# Side-chain replacements in a minibinder against a Symmachiella protein

The target was a putative restriction endonuclease domain-containing protein from Symmachiella, possibly just one domain of it: MATTILITAEEYLLQAESDRPTELVKGVIYTMNPPGFRHGQICSRIAFLLQGFLEENPTGTVVCNDSGVITQRNPDTVRGADVAYYSYQTVPRGQAPEGYPPGPPDIVFEVLSPNDQVANIKQKTSEYLRVGVAVVCVVDDRQRSITTYRARDQTDVLDETDELTFPNEMPGFVVPVAKIFA

The starting design was a 65-residue minibinder: MKKLTQEENKELLKKVEAMKFKEAEKYMKEEFGLDGKYSPVEFAWGIEDGIIDPELFEEFLKERQ

The two are predicted to dock like this:
């Protein structure tokens, strides 16, 4: 029997506040670096554009500020999504849970920080797709690009001349990629 | 013309996975000619799955001999 005590998602949710951001990975809490200014600026722009659309087309809820997504159980993994969208099929309107939603978000955005390693983003993307996230969007400010992943063999690299759309998840949502990086 | 061994493929994957995105993009462009076509995550999946373009892969092997 291992000497390490593994933390559940529920126990993690109740942890005392930390001076630094954390994630739960296979029952172990890991400390993260605080994100930089540009990371926060881009997250804010994404959330604003999504919320603006949802005001006129209420199909779900956008959350941010590293809202936890359970990507594995036994042992538990909880990822802090930069921005996530949950349809009303997953989180019915007016019924925000006190803890984690009953299912994964339909869309996840992960905004790269300068020192992010390929292994970490590859692992997170794989985890999100495995639990049923329909679209994972990796946002790269340095390249001014958004890569959308619907499956390992269904990906698109969007540059500033392209538009970001979610025809299955948020029909009618259309935003120039350049607007996210402005 | 040689195919990568399982060990060589594992080593390439470990190398790419340890890179930051900027390093991986530069590596992909300079060593494989993959300028903006694949993300580093797609590239790593391709290495893992063995679906990297054989001609580009063979050029990489020649450069490393």
């Amino acid at each position: 029997m291992a000497t390490t005590i593994l933390i559940t998602a529920e126990e993690y949710l109740l942890q005392a506040e930390s001076d630094r951001p954390t994630e739960l990975v296979k029952g172990v809490i890991y400390t993260m670096n605080p994100p930089g200014f540009r990371h926060g600026q881009i997250c804010s722009r994404i959330a604003f554009l999504l919320q603006g659309f949802l005001e006129e087309n209420p199909t779900g809820t956008v959350v941010c500020n590293d809202s936890g997504v359970i990507t594995q159980r036994n042992p538990d993994t909880v990822r802090g999504a930069d921005v996530a969208y949950y349809s009303y099929q997953t989180v019915p309107r007016g019924q925000a849970p006190e803890g984690y939603p009953p299912g994964p978000p339909d869309i996840v955005f992960e905004v790269l920080s300068p020192n992010d390693q390929v292994a970490n983003i590859k692992q997170k993307t794989s985890e999100y797709l495995r639990v049923g996230v329909a679209v994972v969007c990796v946002v790269d400010d340095r390249q001014r690009s958004i890569t959308t992943y619907r499956a390992r063999d269904q990906t698109d690299v969007l540059d500033e001349t392209d538009e970001l759309t979610f025809p299955n998840e948020m029909p009618g949502f259309v935003v120039p990629v350049a607007k996210i990086f402005a | 013309m040689k195919k990568l061994t399982q060990e060589e493929n594992k080593e390439l994957l470990k190398k790419v996975e340890a890179m930051k995105f900027k390093e991986a993009e530069k590596y992909m462009k300079e060593e494989f000619g993959l300028d903006g076509k694949y993300s580093p995550v797609e590239f790593a999946w391709g290495i893992e799955d063995g679906i990297i373009d054989p001609e580009l892969f063979e050029e990489f092997l020649k450069e490393r001999q």

The site centred on the target's helix around Val118, Ile121 and Lys122, together with nearby loops and a strand carrying Tyr149. Binder residues 17 to 21 ran along the start of that helix, while the binder's third helix lay against Lys122, Tyr149 and Arg152 of the target.

All structures were computed, and each change in binding reflects a model's assessment of the interface, not a measurement. Each mutant was compared with the parent sequence, meaning the best design up to that point.

## 1. Tyrosine in place of Glu17

The binder's Glu17, in its first helix, formed a salt bridge with target Lys122, rested on Ala119 and shared a backbone hydrogen bond with it.

Predicted engagement of the target waned sharply, and the parent was kept. The mutant had no reliable pose from which to read contacts. Losing the negative charge beside Lys122 was a plausible cause.

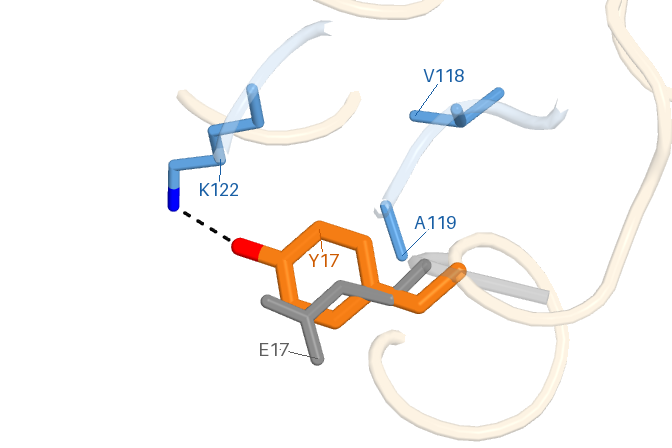
Tyrosine in place of Glu17 near target Val118, Ala119 and Lys122, with the old side chain gray, the new one orange and target residues blue. Each close-up shows one of several predicted models, with close polar atoms joined by dashes; the text counts only contacts that most of the models share.

## 2. Tyrosine in place of Lys22, asparagine in place of Asp53

In the binder's second helix, Lys22 lay against target Arg142. Asp53, in a binder loop, had no lasting contact with the target.

The takeaway was that predicted binding improved, and this mutant became the parent. Tyr22 also lay against Arg142, and Asn53 stayed clear. The binder's Phe21, Glu25 and Glu42 lost, respectively, packing on target Gln117, a salt bridge to Arg142 and a hydrogen bond to Thr155. An aromatic ring may suit arginine better than another positive charge does, but neither replacement could be credited alone.

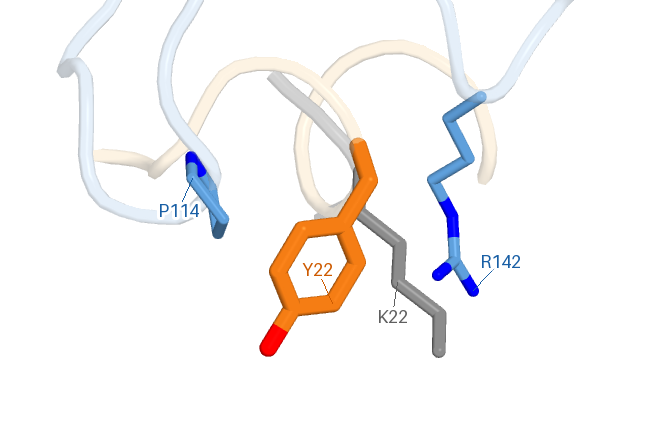
Tyrosine in place of Lys22, with target Pro114 and Arg142.

## 3. Alanine in place of Gly46

Gly46 sat in the binder's third helix without consistently touching the target.

Predicted affinity stayed about level, so the parent was retained. Ala46 made no steady contact either. Alanine generally favors a helix more than glycine does, but no benefit showed here.

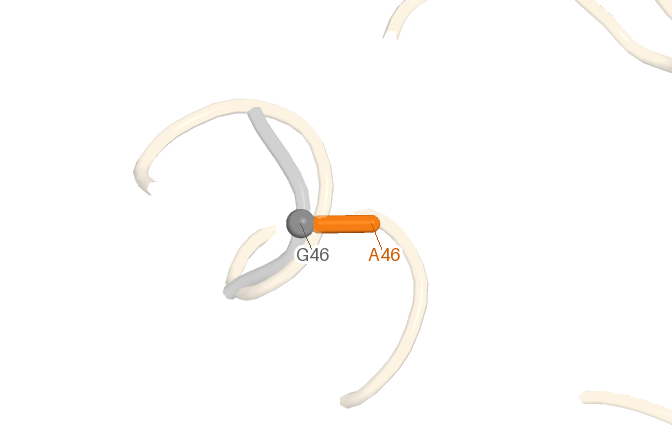
Alanine in place of Gly46, with no target residue close enough to draw.

## 4. Phenylalanine in place of Val16, tyrosine in place of Glu17

In the binder's first helix, Val16 only grazed target Val118, while Glu17 held Ala119 and paired with Lys122.

With both replacements applied, contact with the target was expected to weaken, and they were dropped. Phe16 settled onto Val118. Tyr17 kept the backbone bond and lay against Ala119 and Lys122, but the salt bridge was gone, and binder Ala44 lost touch with Lys122. The added hydrophobic contact apparently could not make up for these losses.

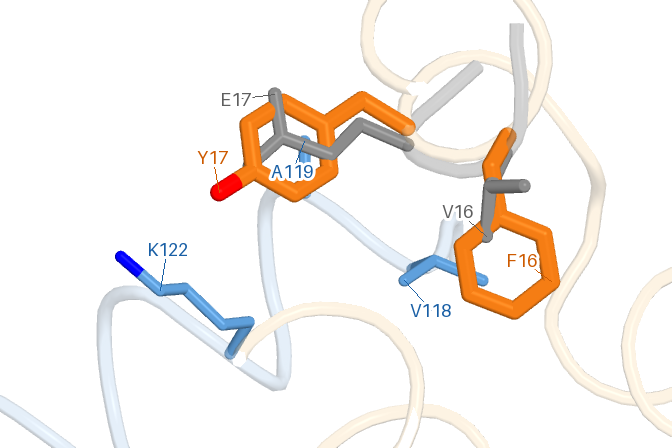
Phenylalanine in place of Val16 and tyrosine in place of Glu17, with target Val118, Ala119 and Lys122.

## 5. Glutamate in place of Arg64

Arg64, in the binder's fourth helix, leaned on target Asp153.

The modelled complex was likely no tighter or looser, and the parent stood. Glu64 had no stable target contact, which suggested that the arginine's contact had contributed little.

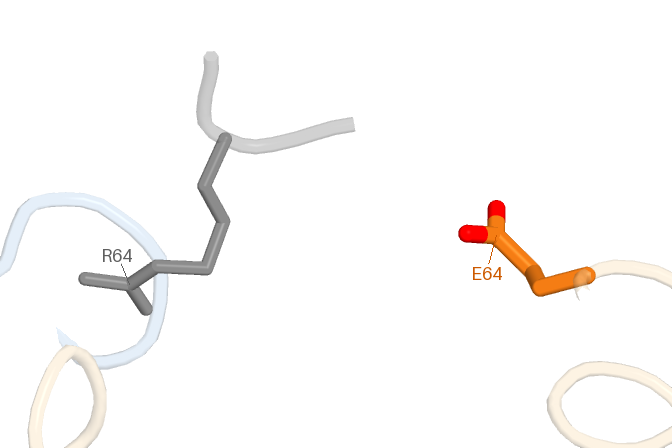
Glutamate in place of Arg64, with the old binder laid onto the new pose and no target residue near enough to draw.

## 6. Leucine in place of Ser39, histidine in place of Arg64

Ser39, in the loop before the binder's third helix, hydrogen-bonded to target Tyr149. Arg64 touched target Asp153.

Engagement waned in the prediction, so neither replacement was kept. Leu39 rested on target Thr147 instead, His64 made no lasting contact, and binder Glu42 regained its hydrogen bond to Thr155. Since mutant 5 had tolerated losing Arg64, the missing serine hydroxyl was the likelier cause, though it was not tested alone.

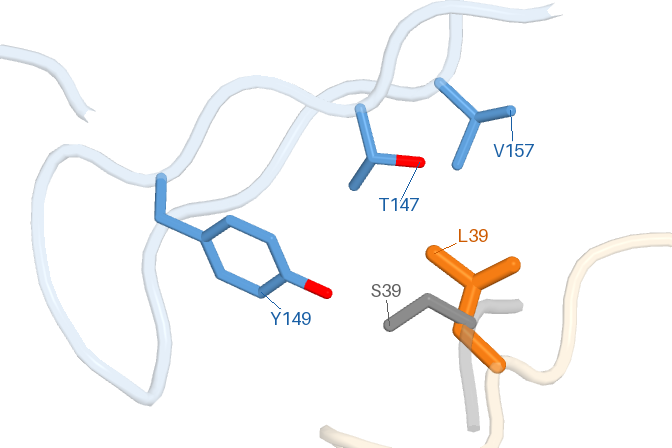
Leucine in place of Ser39, with target Thr147, Tyr149 and Val157.

## 7. Arginine in place of Phe21

Phe21, in the binder's second helix, nestled against target Leu112, Val118 and Ile121 and made a backbone hydrogen bond with Asp116.

Here predicted binding deteriorated, and the parent was kept. Arg21 retained Leu112 and the backbone bond and formed a salt bridge with target Asp140, but gave up Val118 and Ile121. Binder Arg64 also gained a backbone bond with target Thr155. Covering the hydrophobic patch appeared to matter more than these new polar contacts.

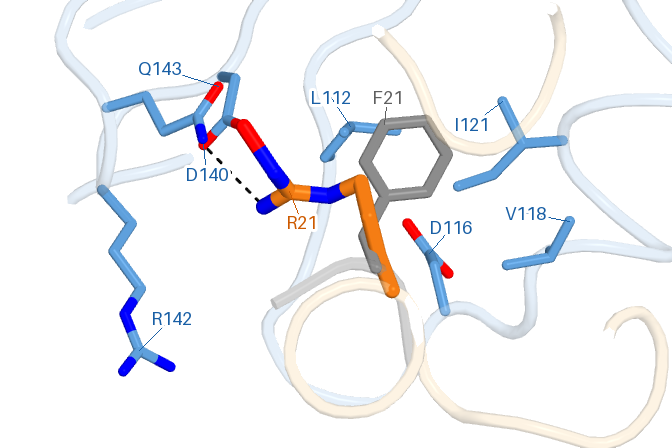
Arginine in place of Phe21, with target Leu112, Asp116, Val118, Ile121 and Asp140 among the residues drawn.

## 8. Tyrosine in place of Glu17, on the current parent

This repeated the replacement of mutant 1, now with Tyr22 and Asn53 present. The binder's Glu17 still contacted target Ala119 and Lys122.

Computed affinity sank far below the parent's, and the mutant was discarded. Tyr17 kept the Ala119 contacts and both touched and hydrogen-bonded to Lys122, while binder Ala44 again lost that lysine. A neutral hydrogen bond seemed a poor substitute for the salt bridge. The smaller drop in mutant 4 hinted that Phe16 had softened the loss.

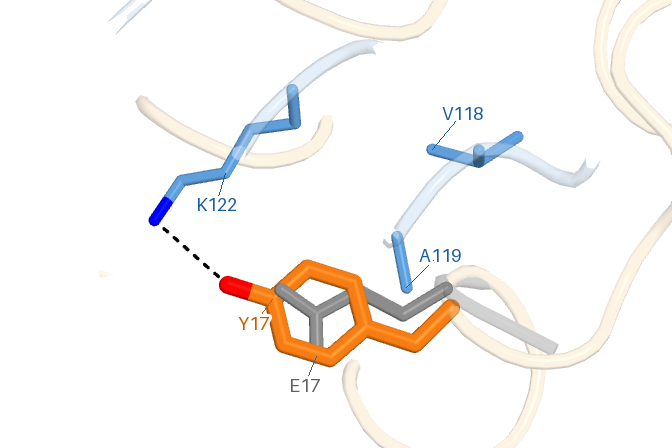
Tyrosine in place of Glu17, with target Val118, Ala119 and Lys122.

## 9. Tryptophan in place of Glu17, proline in place of Lys20

The binder's Glu17 was paired with target Lys122. Lys20, in the following loop, lay against target Asn115 and hydrogen-bonded to it.

These replacements were expected to weaken contact greatly, and the parent stayed. Trp17 touched Ala119 and Lys122 and kept the backbone bond, but had no charge to offer. Pro20 lost Asn115 and merely skimmed target residues 114 and 116 to 118. Binder Tyr22 gained target Pro114, while Ala44 lost Lys122. The pattern at position 17 resembled tyrosine's, although proline may have added its own cost.

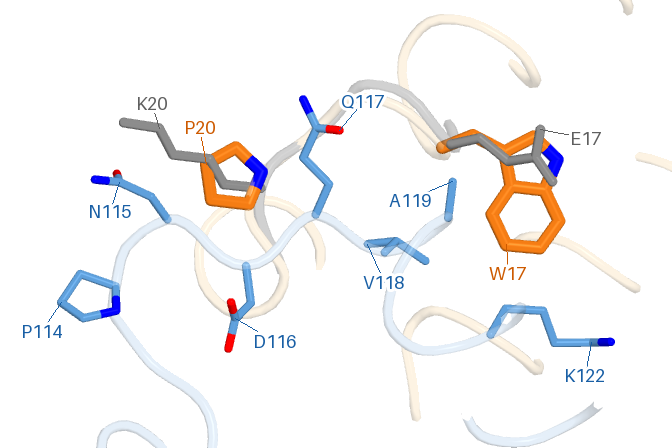
Tryptophan in place of Glu17 and proline in place of Lys20, with target residues Pro114 through Ala119 and Lys122.

## 10. Alanine in place of Met19, glutamate in place of Val41

The binder's loop residue Met19 shared a backbone hydrogen bond with target Val118. Val41, in the third helix, fitted against target Ile121, Lys122 and Tyr149.

The predicted complex was far looser, and the mutant was set aside. No trustworthy pose emerged. Burying a carboxylate in valine's largely nonpolar niche was a likely problem, but losing the methionine could also have mattered.

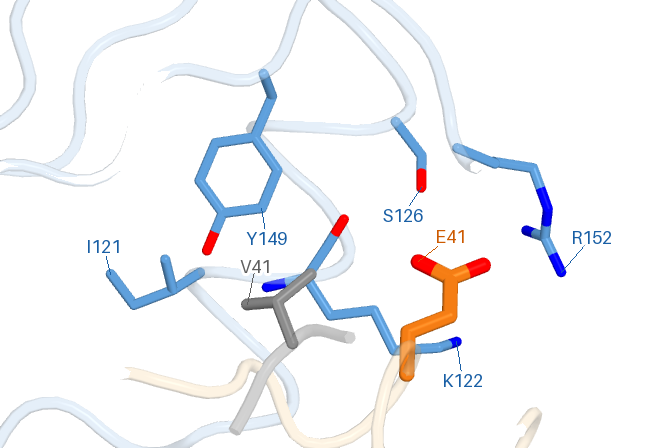
Glutamate in place of Val41, laid onto the earlier design's pose, with target Ile121, Lys122, Ser126, Tyr149 and Arg152.

## 11. Glutamate in place of Lys37

Lys37, in a binder loop, just brushed target Val157.

Modelled engagement persisted essentially unchanged, as did the parent. Glu37 brushed Val157 too, and binder Glu42 recovered its hydrogen bond to target Thr155. In this pose, position 37 seemed too loosely involved for its charge to count.

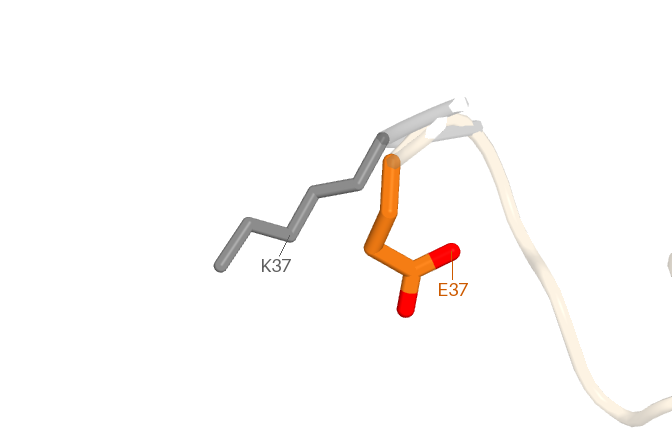
Glutamate in place of Lys37, with no target residue within drawing range.

## 12. Lysine in place of Tyr22, glutamate in place of Val41

The binder's Tyr22 rested on target Arg142, and Val41 on target Ile121, Lys122 and Tyr149.

The upshot was a steep deterioration in predicted binding, so both replacements were rejected. Again the model found no dependable pose. Lys22 had been compatible with a defined pose in the starting design, so suspicion fell mainly on Glu41, which this mutant shared with mutant 10.

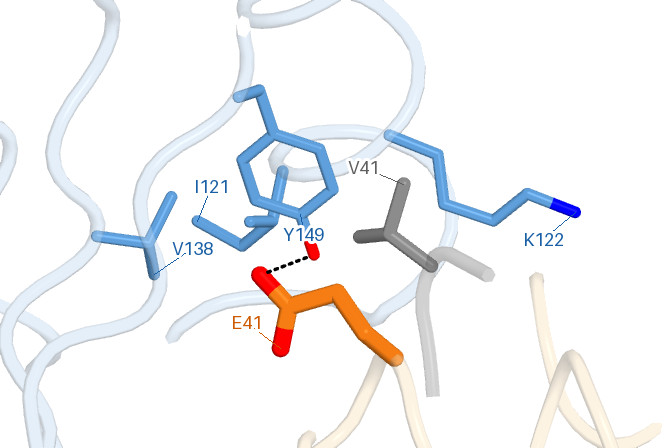
Glutamate in place of Val41, with target Ile121, Lys122, Val138 and Tyr149.

## 13. Leucine in place of Glu17, tryptophan in place of Ala44

Both binder residues met target Lys122, Glu17 through its salt bridge and Ala44 by packing from the third helix.

Predicted affinity fell well short of the parent's, which was retained. The pose was too uncertain to assign contacts. Leucine removed the charge and tryptophan may have crowded the lysine, but their effects could not be separated.

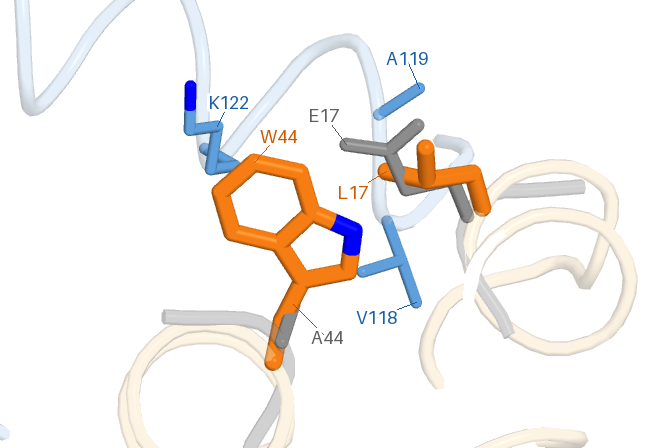
Leucine in place of Glu17 and tryptophan in place of Ala44, with target Val118, Ala119 and Lys122.

## 14. Lysine in place of Ile52

Ile52, at the end of the binder's third helix, had no steady contact with the target.

With this replacement, contact was expected to strengthen greatly, and the mutant became the parent. Lys52 itself made no steady contact, but binder Lys37 now lay against target Val157 and formed a salt bridge with Asp162. The effect was presumably indirect, perhaps a small shift in how the binder sat; the contacts did not reveal how it arose.

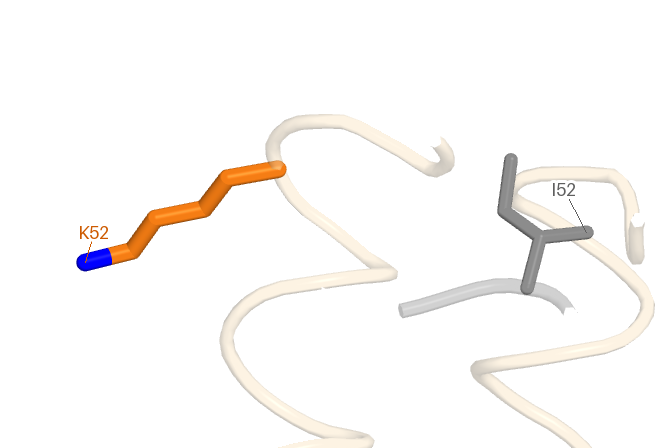
Lysine in place of Ile52, with the old binder laid onto the new pose and no target residue close enough to show.

## 15. Tyrosine in place of Lys20

The binder's Lys20 still touched target Asn115 and hydrogen-bonded to it.

The computed complex was likely about as tight as before, and the parent was kept. Tyr20 lost the hydrogen bond but lay against both Asn115 and Gln117 of the target, apparently an even trade.

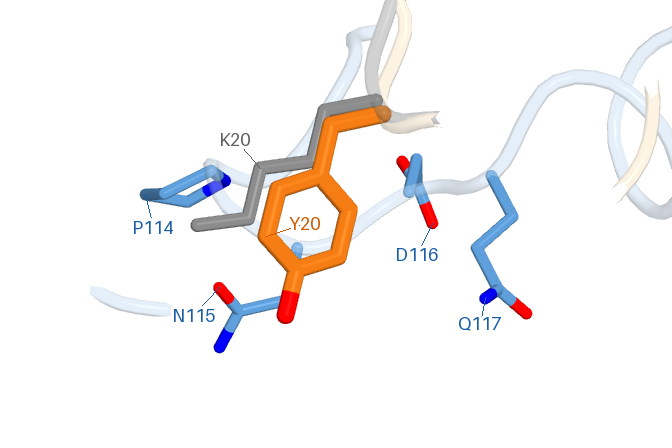
Tyrosine in place of Lys20, with target Pro114, Asn115, Asp116 and Gln117.

## What the predictions favored

The best design was mutant 14, which carried Tyr22, Asn53 and Lys52 and was predicted, with a confidently modelled interface, to bind far better than the start: MKKLTQEENKELLKKVEAMKFYEAEKYMKEEFGLDGKYSPVEFAWGIEDGIKNPELFEEFLKERQ

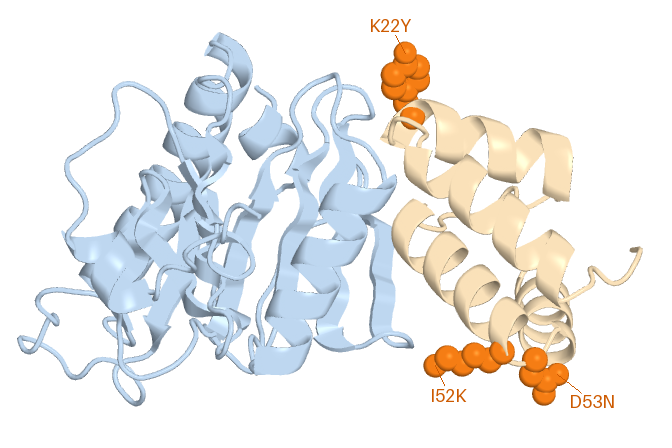
The whole final complex, with the target pale blue, the binder pale orange and side chains that differ from the start as orange spheres.

Above all, the predictions favored an acidic side chain at binder position 17, facing target Lys122; every mutant with an aromatic or leucine there did worse. They also favored a hydrophobic ring at 21 over target Leu112, Val118 and Ile121. With less certainty, because these positions were only changed in pairs, they favored a compact nonpolar residue at 41, a small one at 44, a hydroxyl at 39 for target Tyr149, and tyrosine at 22 against Arg142.

The binder's Trp45, Glu48 and Asp49 were never varied, but together they supplied packing and salt bridges around target Lys122 and Arg152. In the final model, binder Lys37 also reached target Asp159 and Asp162, and lysine was preferred to isoleucine at 52 despite making no steady contact. Positions 20, 46 and 64 tolerated the single replacements tried.

The changes to avoid, by these predictions, were trading the Glu17 salt bridge for bulk, putting charge on the hydrophobic contacts at 21 and 41, and probably crowding the target's Lys122.